The target was the beta-lactamase-inhibitor-like PepSY-like domain-containing protein from Paraflavitalea.

Target sequence: MKHNTLTGTLLPVILILLQACASGKVSSSTNQASPPASLPDGIPAATGSMVYRNDIHIRAVRHFKLTFPQAQNEQWYVIQHGFMAKYKDGDTNLRLDYDMHGRWLYTIRYITEKKLPREVRSLVRSTWYDYPISSAEEIQVGNQFIYIVHIHEGDDWKLIRVADGEMSEIIPPGKAG

Starting minibinder: DKFTDDDAKEYMDILMRAAKENPNLTDEQKREILSAFLVQLSIMEAGGSPDAEAAKEVLDEFIEFINQ

This is the structural model for those sequences.
Amino acid sequence: MKHNTLTGTLLPVILILLQACASGKVSSSTNQASPPASLPDGIPAATGSMVYRNDIHIRAVRHFKLTFPQAQNEQWYVIQHGFMAKYKDGDTNLRLDYDMHGRWLYTIRYITEKKLPREVRSLVRSTWYDYPISSAEEIQVGNQFIYIVHIHEGDDWKLIRVADGEMSEIIPPGKAG
Amino acid sequence: DKFTDDDAKEYMDILMRAAKENPNLTDEQKREILSAFLVQLSIMEAGGSPDAEAAKEVLDEFIEFINQ
């Protein structure tokens, strides 16, 4: 497969961004529908500072507001092939991704054990009864829900994927101990 | 065709290269990278991506890499 490397040269920075994305301590939304056309010379350019909400496709914003009508603290980002909203709903961090036409693609919820459906929690505990559940990601794509459950016993950790009533252990990296 | 498969697989390939070039990954970093791979693979599979099997191969390669 031939692919174009868009940003292959700053690899250590990519690893750091992954952790920031997963931990989800986010700032408030800074959005306003304003007419930017009054800039005279146009290179305020500026500096590639933060993304303003008027750069986000209206269909994405509309979908988000219909889904979370009480939300006031979401943050929007332009990503390579669409848009992303980060939002904290109570104590649950969420990520919603949209394509370039503003159509919803998927939602990821970063949840704790008590927000796991009982069936998912029971399935994981039926095999890994001695491993506390530390966290999970709930992935929604259309009408499908997929769970990535993080479990640990001391320094021994595993990731367990659950979808459609099936569980698969994806990693033990062989770390007994 | 709401999801761009080429970009997701390209993202995983870039991340694999970064992981191989960084020999001092902590266990927490390894777990988080692997979780990111699983999330992307799961999204591709749920969306019916033709590249899901190639993405699974990248995930399997990373699992083998961190088991060294």

Every structure and binding outcome here was computed rather than measured.

Round 1 tried R17T, which I'd call neutral for predicted binding. Neither arginine nor threonine at this helix 1 position held a steady contact with the target. The pose shifted, trading contacts elsewhere, and the starting design remained the parent, the best design so far.

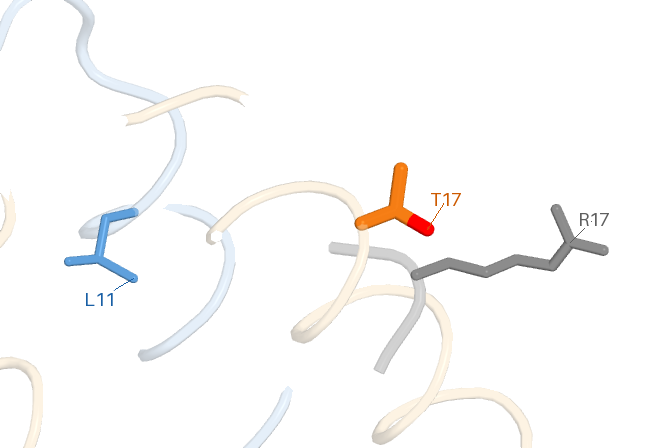
R17T near target Leu11, with the old side chain gray, the new one orange and the target's residues blue. Each close-up shows one of several predicted models, with close polar atoms joined by dashes; some don't hold up in repeat predictions, and the text doesn't count them.

Round 2 combined L15Y, V39L, A46S and D51E, and computed affinity fell far below the parent's. On helix 2, Val39 had rested against target Ile108 and Ile139; the longer leucine exchanged Ile108 for Leu17 and Ile148. Binder Tyr15 gained hydrophobic contacts and Ser46 hydrogen-bonded to target Gln144, but in a different pose. Added bulk may have spoiled the original fit, though no single mutation could be blamed.

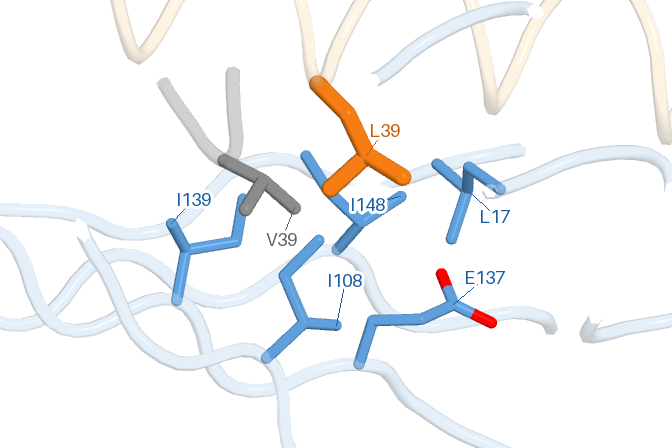
V39L with target Leu17, Ile108, Ile139 and Ile148.

Round 3 introduced S42E; relative to the parent, predicted binding deteriorated sharply. Ser42, on helix 2, had touched target Ile146 and hydrogen-bonded to Arg161. Glutamate formed a salt bridge with that arginine, but binder Glu45 lost its own. The new charge probably competed for an existing partner while crowding the target's nonpolar Ile139 and Ile146.

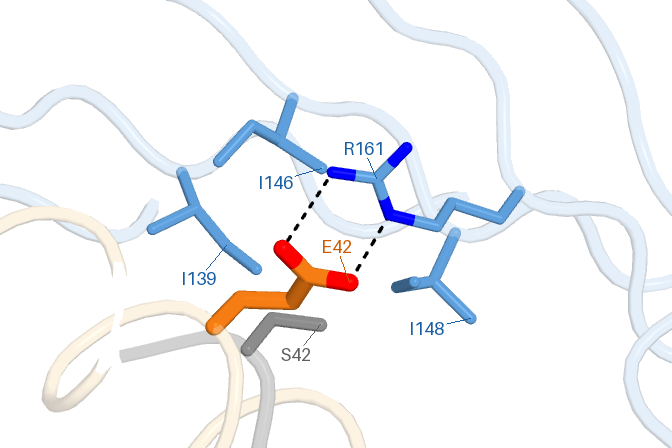
S42E with target Ile139, Ile146 and Arg161.

The R17Y variant of round 4 was predicted to bind about as tightly as the parent. Tyrosine reached target Thr7, where arginine had no steady partner, but several contacts elsewhere slipped away. The mutation was not kept.

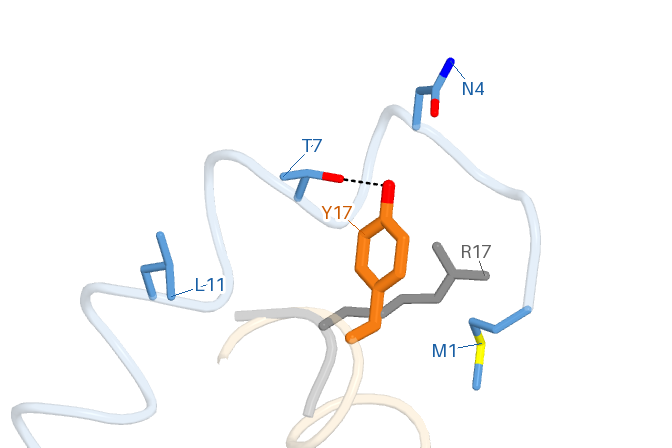
R17Y with target Asn4, Thr7 and Leu11.

In round 5, the binder carrying N22K showed essentially no change in modelled affinity from the parent. This loop position, previously unengaged, now lay against target Cys21 and Ala22. Again, a new contact brought no net benefit, and the parent stayed.

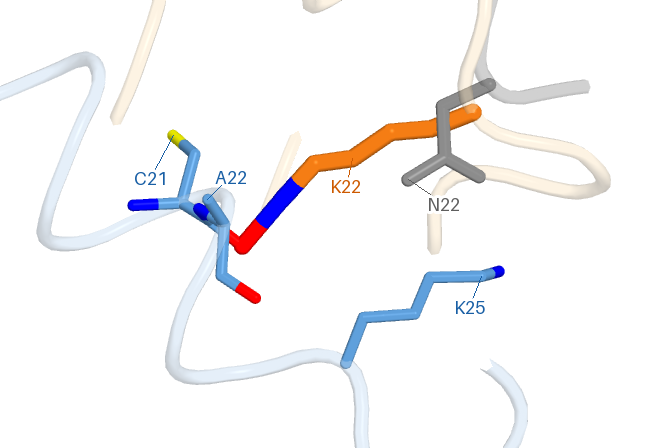
N22K with target Cys21, Ala22 and Lys25, the old binder overlaid on the new pose.

With D7E, K30A, R31S and S35G applied in round 6, predicted binding was reduced. Binder Ser35 had hydrogen-bonded to target Glu137 and His150; glycine lost both bonds, and it also tends to destabilize helices. Serine at position 31 kept arginine's bond to target His150 but gave up Leu159, while binder Glu7 still met target Gln80 and His81. The losses along helix 2 seemed the likeliest cause, although none was tested alone.

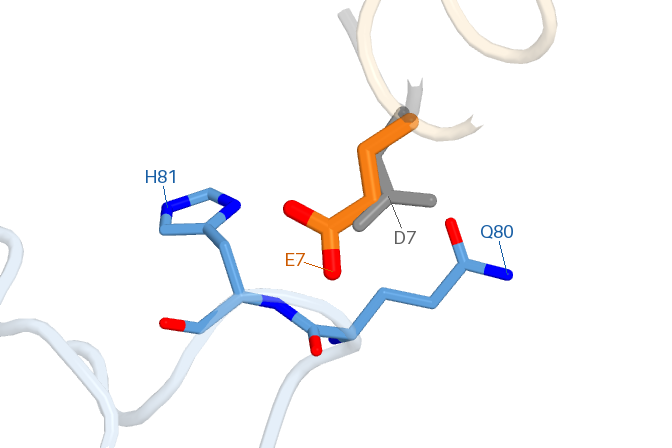
D7E with target Gln80 and His81.

Round 7 brought K9N, L38Y, V39R and I43L, a set I'd call a heavy loser for predicted binding. No reliable pose emerged, so the new contacts were unknown. In the parent, Leu38 had met target Ile148 and Ile170, and Val39 had met Ile108 and Ile139. Forcing a large ring and a charge onto that hydrophobic surface plausibly disrupted it.

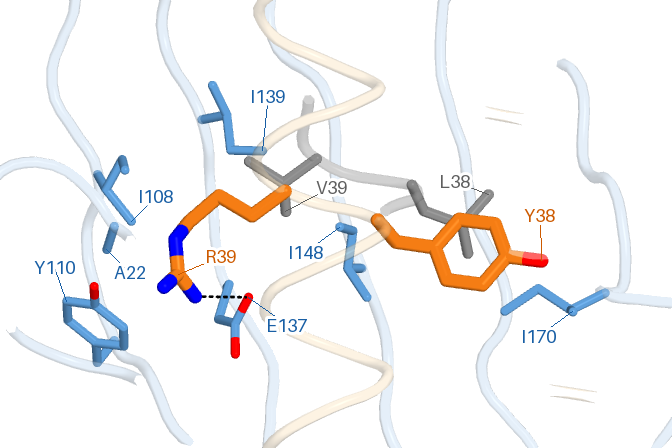
V39R and L38Y with target Ile108, Ile139, Ile148 and Ile170.

Round 8 tested E10K, R17S, L34V and E45Y, and affinity in silico declined relative to the parent. Binder Leu34 had lain against target Trp157 and Leu159; in the altered pose, the shorter valine lost the tryptophan. Tyr45 only grazed target Arg161, forfeiting glutamate's salt bridge. Either loss could have mattered, whereas binder positions 10 and 17 stayed unengaged.

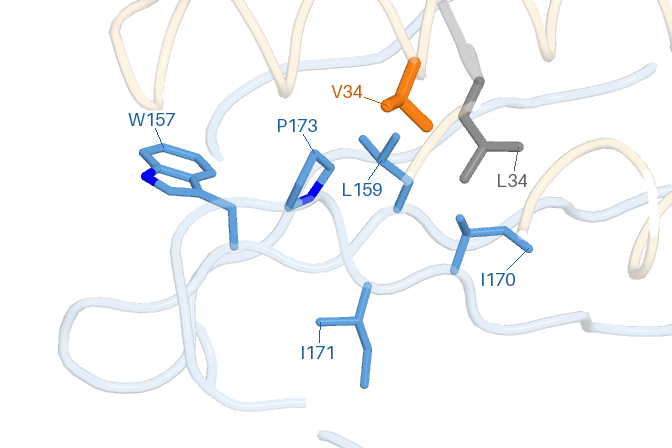
L34V with target Trp157, Leu159 and Pro173.

Round 9 introduced L15F, I33Y, L38M and I63L; against the parent, modelled binding deteriorated. Methionine at position 38 retained target Ile170 but exchanged Ile148 for Arg161, perhaps fitting less snugly than branched leucine. The other three positions made glancing contact at most, before or after, leaving the cause uncertain.

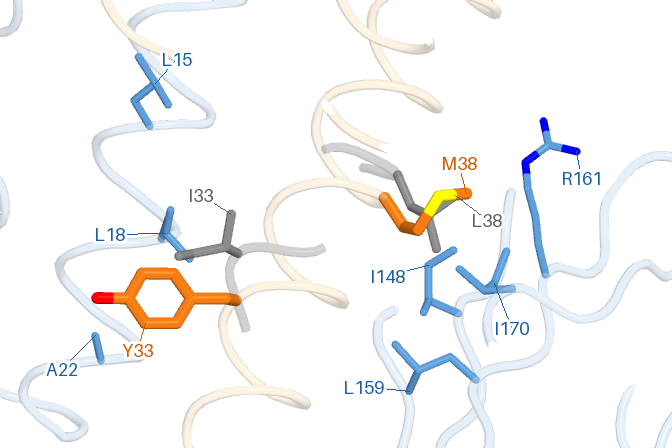
L38M and I33Y with target Leu18, Ile148, Arg161 and Ile170.

The G47R variant of round 10 was predicted to bind more tightly than the parent. Glycine, at the end of helix 2, had made no lasting contact, whereas arginine leaned on target Leu105, presumably through the nonpolar stretch of its long side chain. As the pose shifted, binder Tyr11 also hydrogen-bonded to the backbone of target Pro40, and binder Leu15 met target Leu39. This variant became the parent.

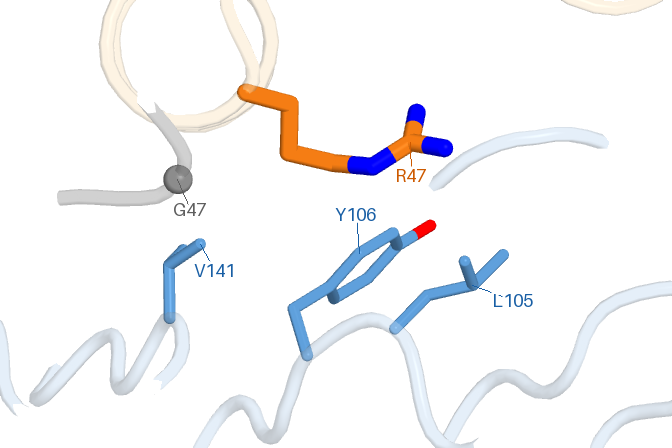
G47R with target Leu105, Tyr106 and Val141.

In round 11, the binder carrying I14V, N22F, R31F and E32Y showed a loss of computed affinity against the new parent. Phe31 preserved arginine's packing against target His150, Trp157 and Leu159, but could not supply its hydrogen bond to the histidine. That may have contributed, though the mutations were not separated and binder Tyr11 also lost contacts.

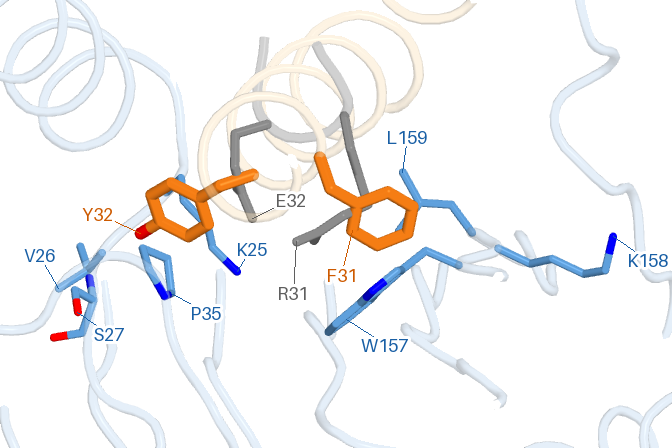
E32Y and R31F with target Pro35, Trp157, Lys158 and Leu159.

With S42E applied to the Arg47 parent in round 12, predicted binding was reduced. Glutamate again replaced serine's hydrogen bond to target Arg161 with a salt bridge and pressed against Ile139 and Ile146. Losing on two backgrounds suggested that small size mattered more here than complementary charge.

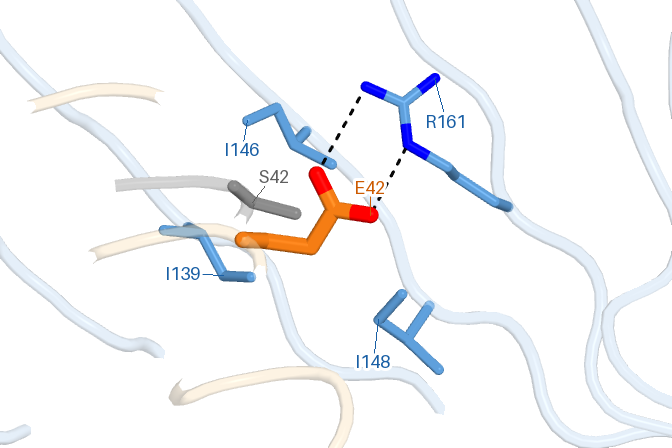
S42E with target Ile139, Ile146, Ile148 and Arg161.

Round 13 combined L38P, S42G, I43L and R47S, which I'd call a severe loser for predicted binding. The binder could not be placed with confidence. All four original residues had touched the target from helix 2, and proline and glycine may have undermined the helix itself.

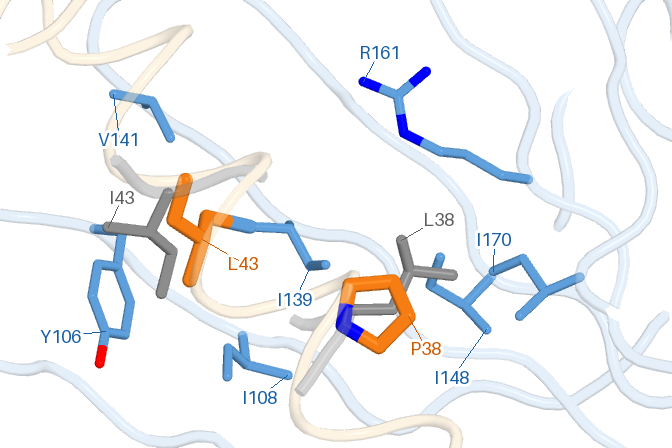
L38P and I43L with target Tyr106, Ile139, Ile148 and Ile170.

Round 14 tested E32S, and computed affinity was on par with the parent's. Glu32, on helix 2, had sat near the like charge of target Glu137. Serine removed that presumed repulsion but found no partner, and binder Tyr11 lost contacts, possibly offsetting any relief. The parent was retained.

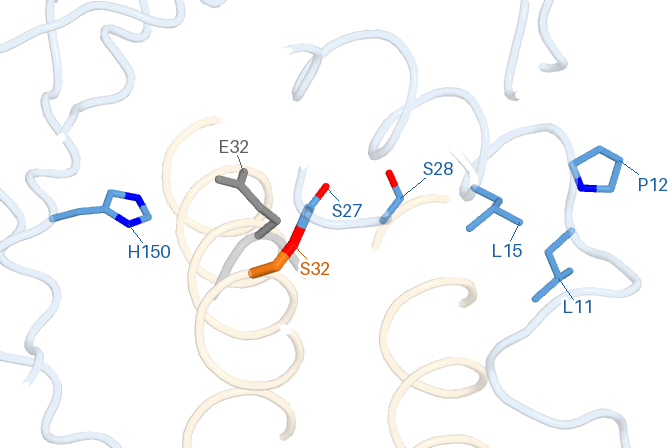
E32S with target Leu15, Ser27, Ser28 and His150.

Round 15 introduced Q40I; relative to the parent, predicted binding persisted about unchanged. Gln40, on helix 2, had touched target Gly42, while isoleucine held no steady contact. Binder Tyr11 again loosened its hold on that target loop, suggesting these contacts were dispensable or readily compensated. The mutation was not carried forward.

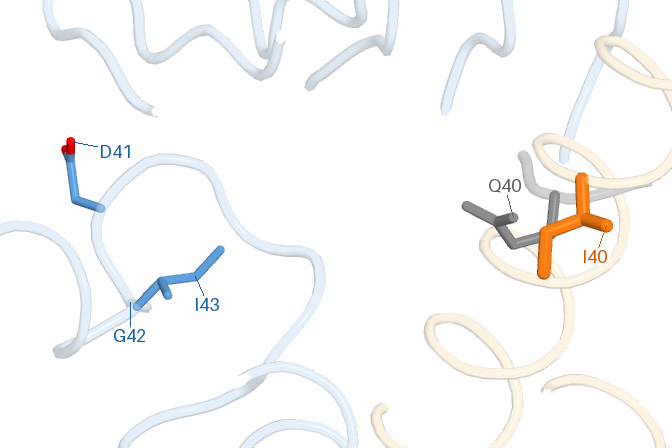
Q40I with target Asp41, Gly42 and Ile43.

The T4P, N22H, E32Q and V39T variant of round 16 was predicted to bind more tightly than the parent, and replaced it. Early in helix 1, Pro4 settled against target His81 and Leu105, where threonine had been unengaged. Gln32 removed the charge near target Glu137, and His22 found no partner. Thr39, similar in shape to valine, kept target Ile139 but lost Ile108 and Glu137, while binder Ala46 gained a backbone hydrogen bond to target Gln144. The credit belonged to the set, especially as removing the charge with E32S alone had been neutral.

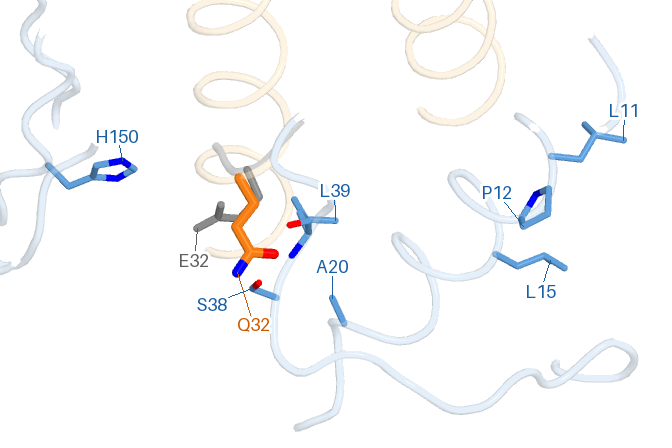
E32Q with target Leu15, Ser38, Leu39 and His150.

The best design overall carried T4P, N22H, E32Q, V39T and G47R, and was predicted to bind better than the start, with a confidently modelled interface.

Final sequence: DKFPDDDAKEYMDILMRAAKEHPNLTDEQKRQILSAFLTQLSIMEARGSPDAEAAKEVLDEFIEFINQ

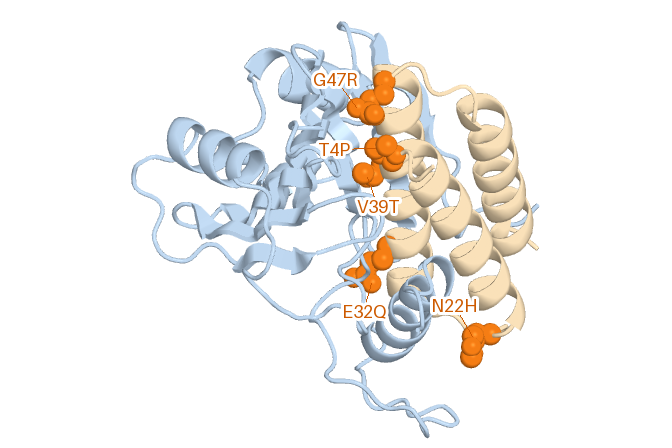
The whole final complex, with the target pale blue, the binder pale orange and side chains that differ from the start as orange spheres.

The predictions favored a binder that laid helix 2 across the target's strands. Aliphatic side chains supplied the packing: binder Leu34 against target Trp157 and Leu159, Leu38 against Ile148, Ile43 against Tyr106 and Ile139, and Ala46 against Val141. Compact valine or threonine suited binder position 39. Polar partners completed that face, with binder Arg31 bonding to target His150, Ser35 to Glu137 and His150, and both Ser42 and Glu45 to Arg161.

Arginine at binder position 47 was the only mutation to improve predicted binding alone, although its contact with target Leu105 was not evident in the final model, where binder Pro4 met that residue. Binder positions 17 and 22 tolerated substitution. The predictions disfavored glutamate at position 42 and, on the weaker evidence of combined mutations, bulk or charge at 39, proline or glycine within helix 2, and giving up that helix's hydrogen bonds or salt bridge.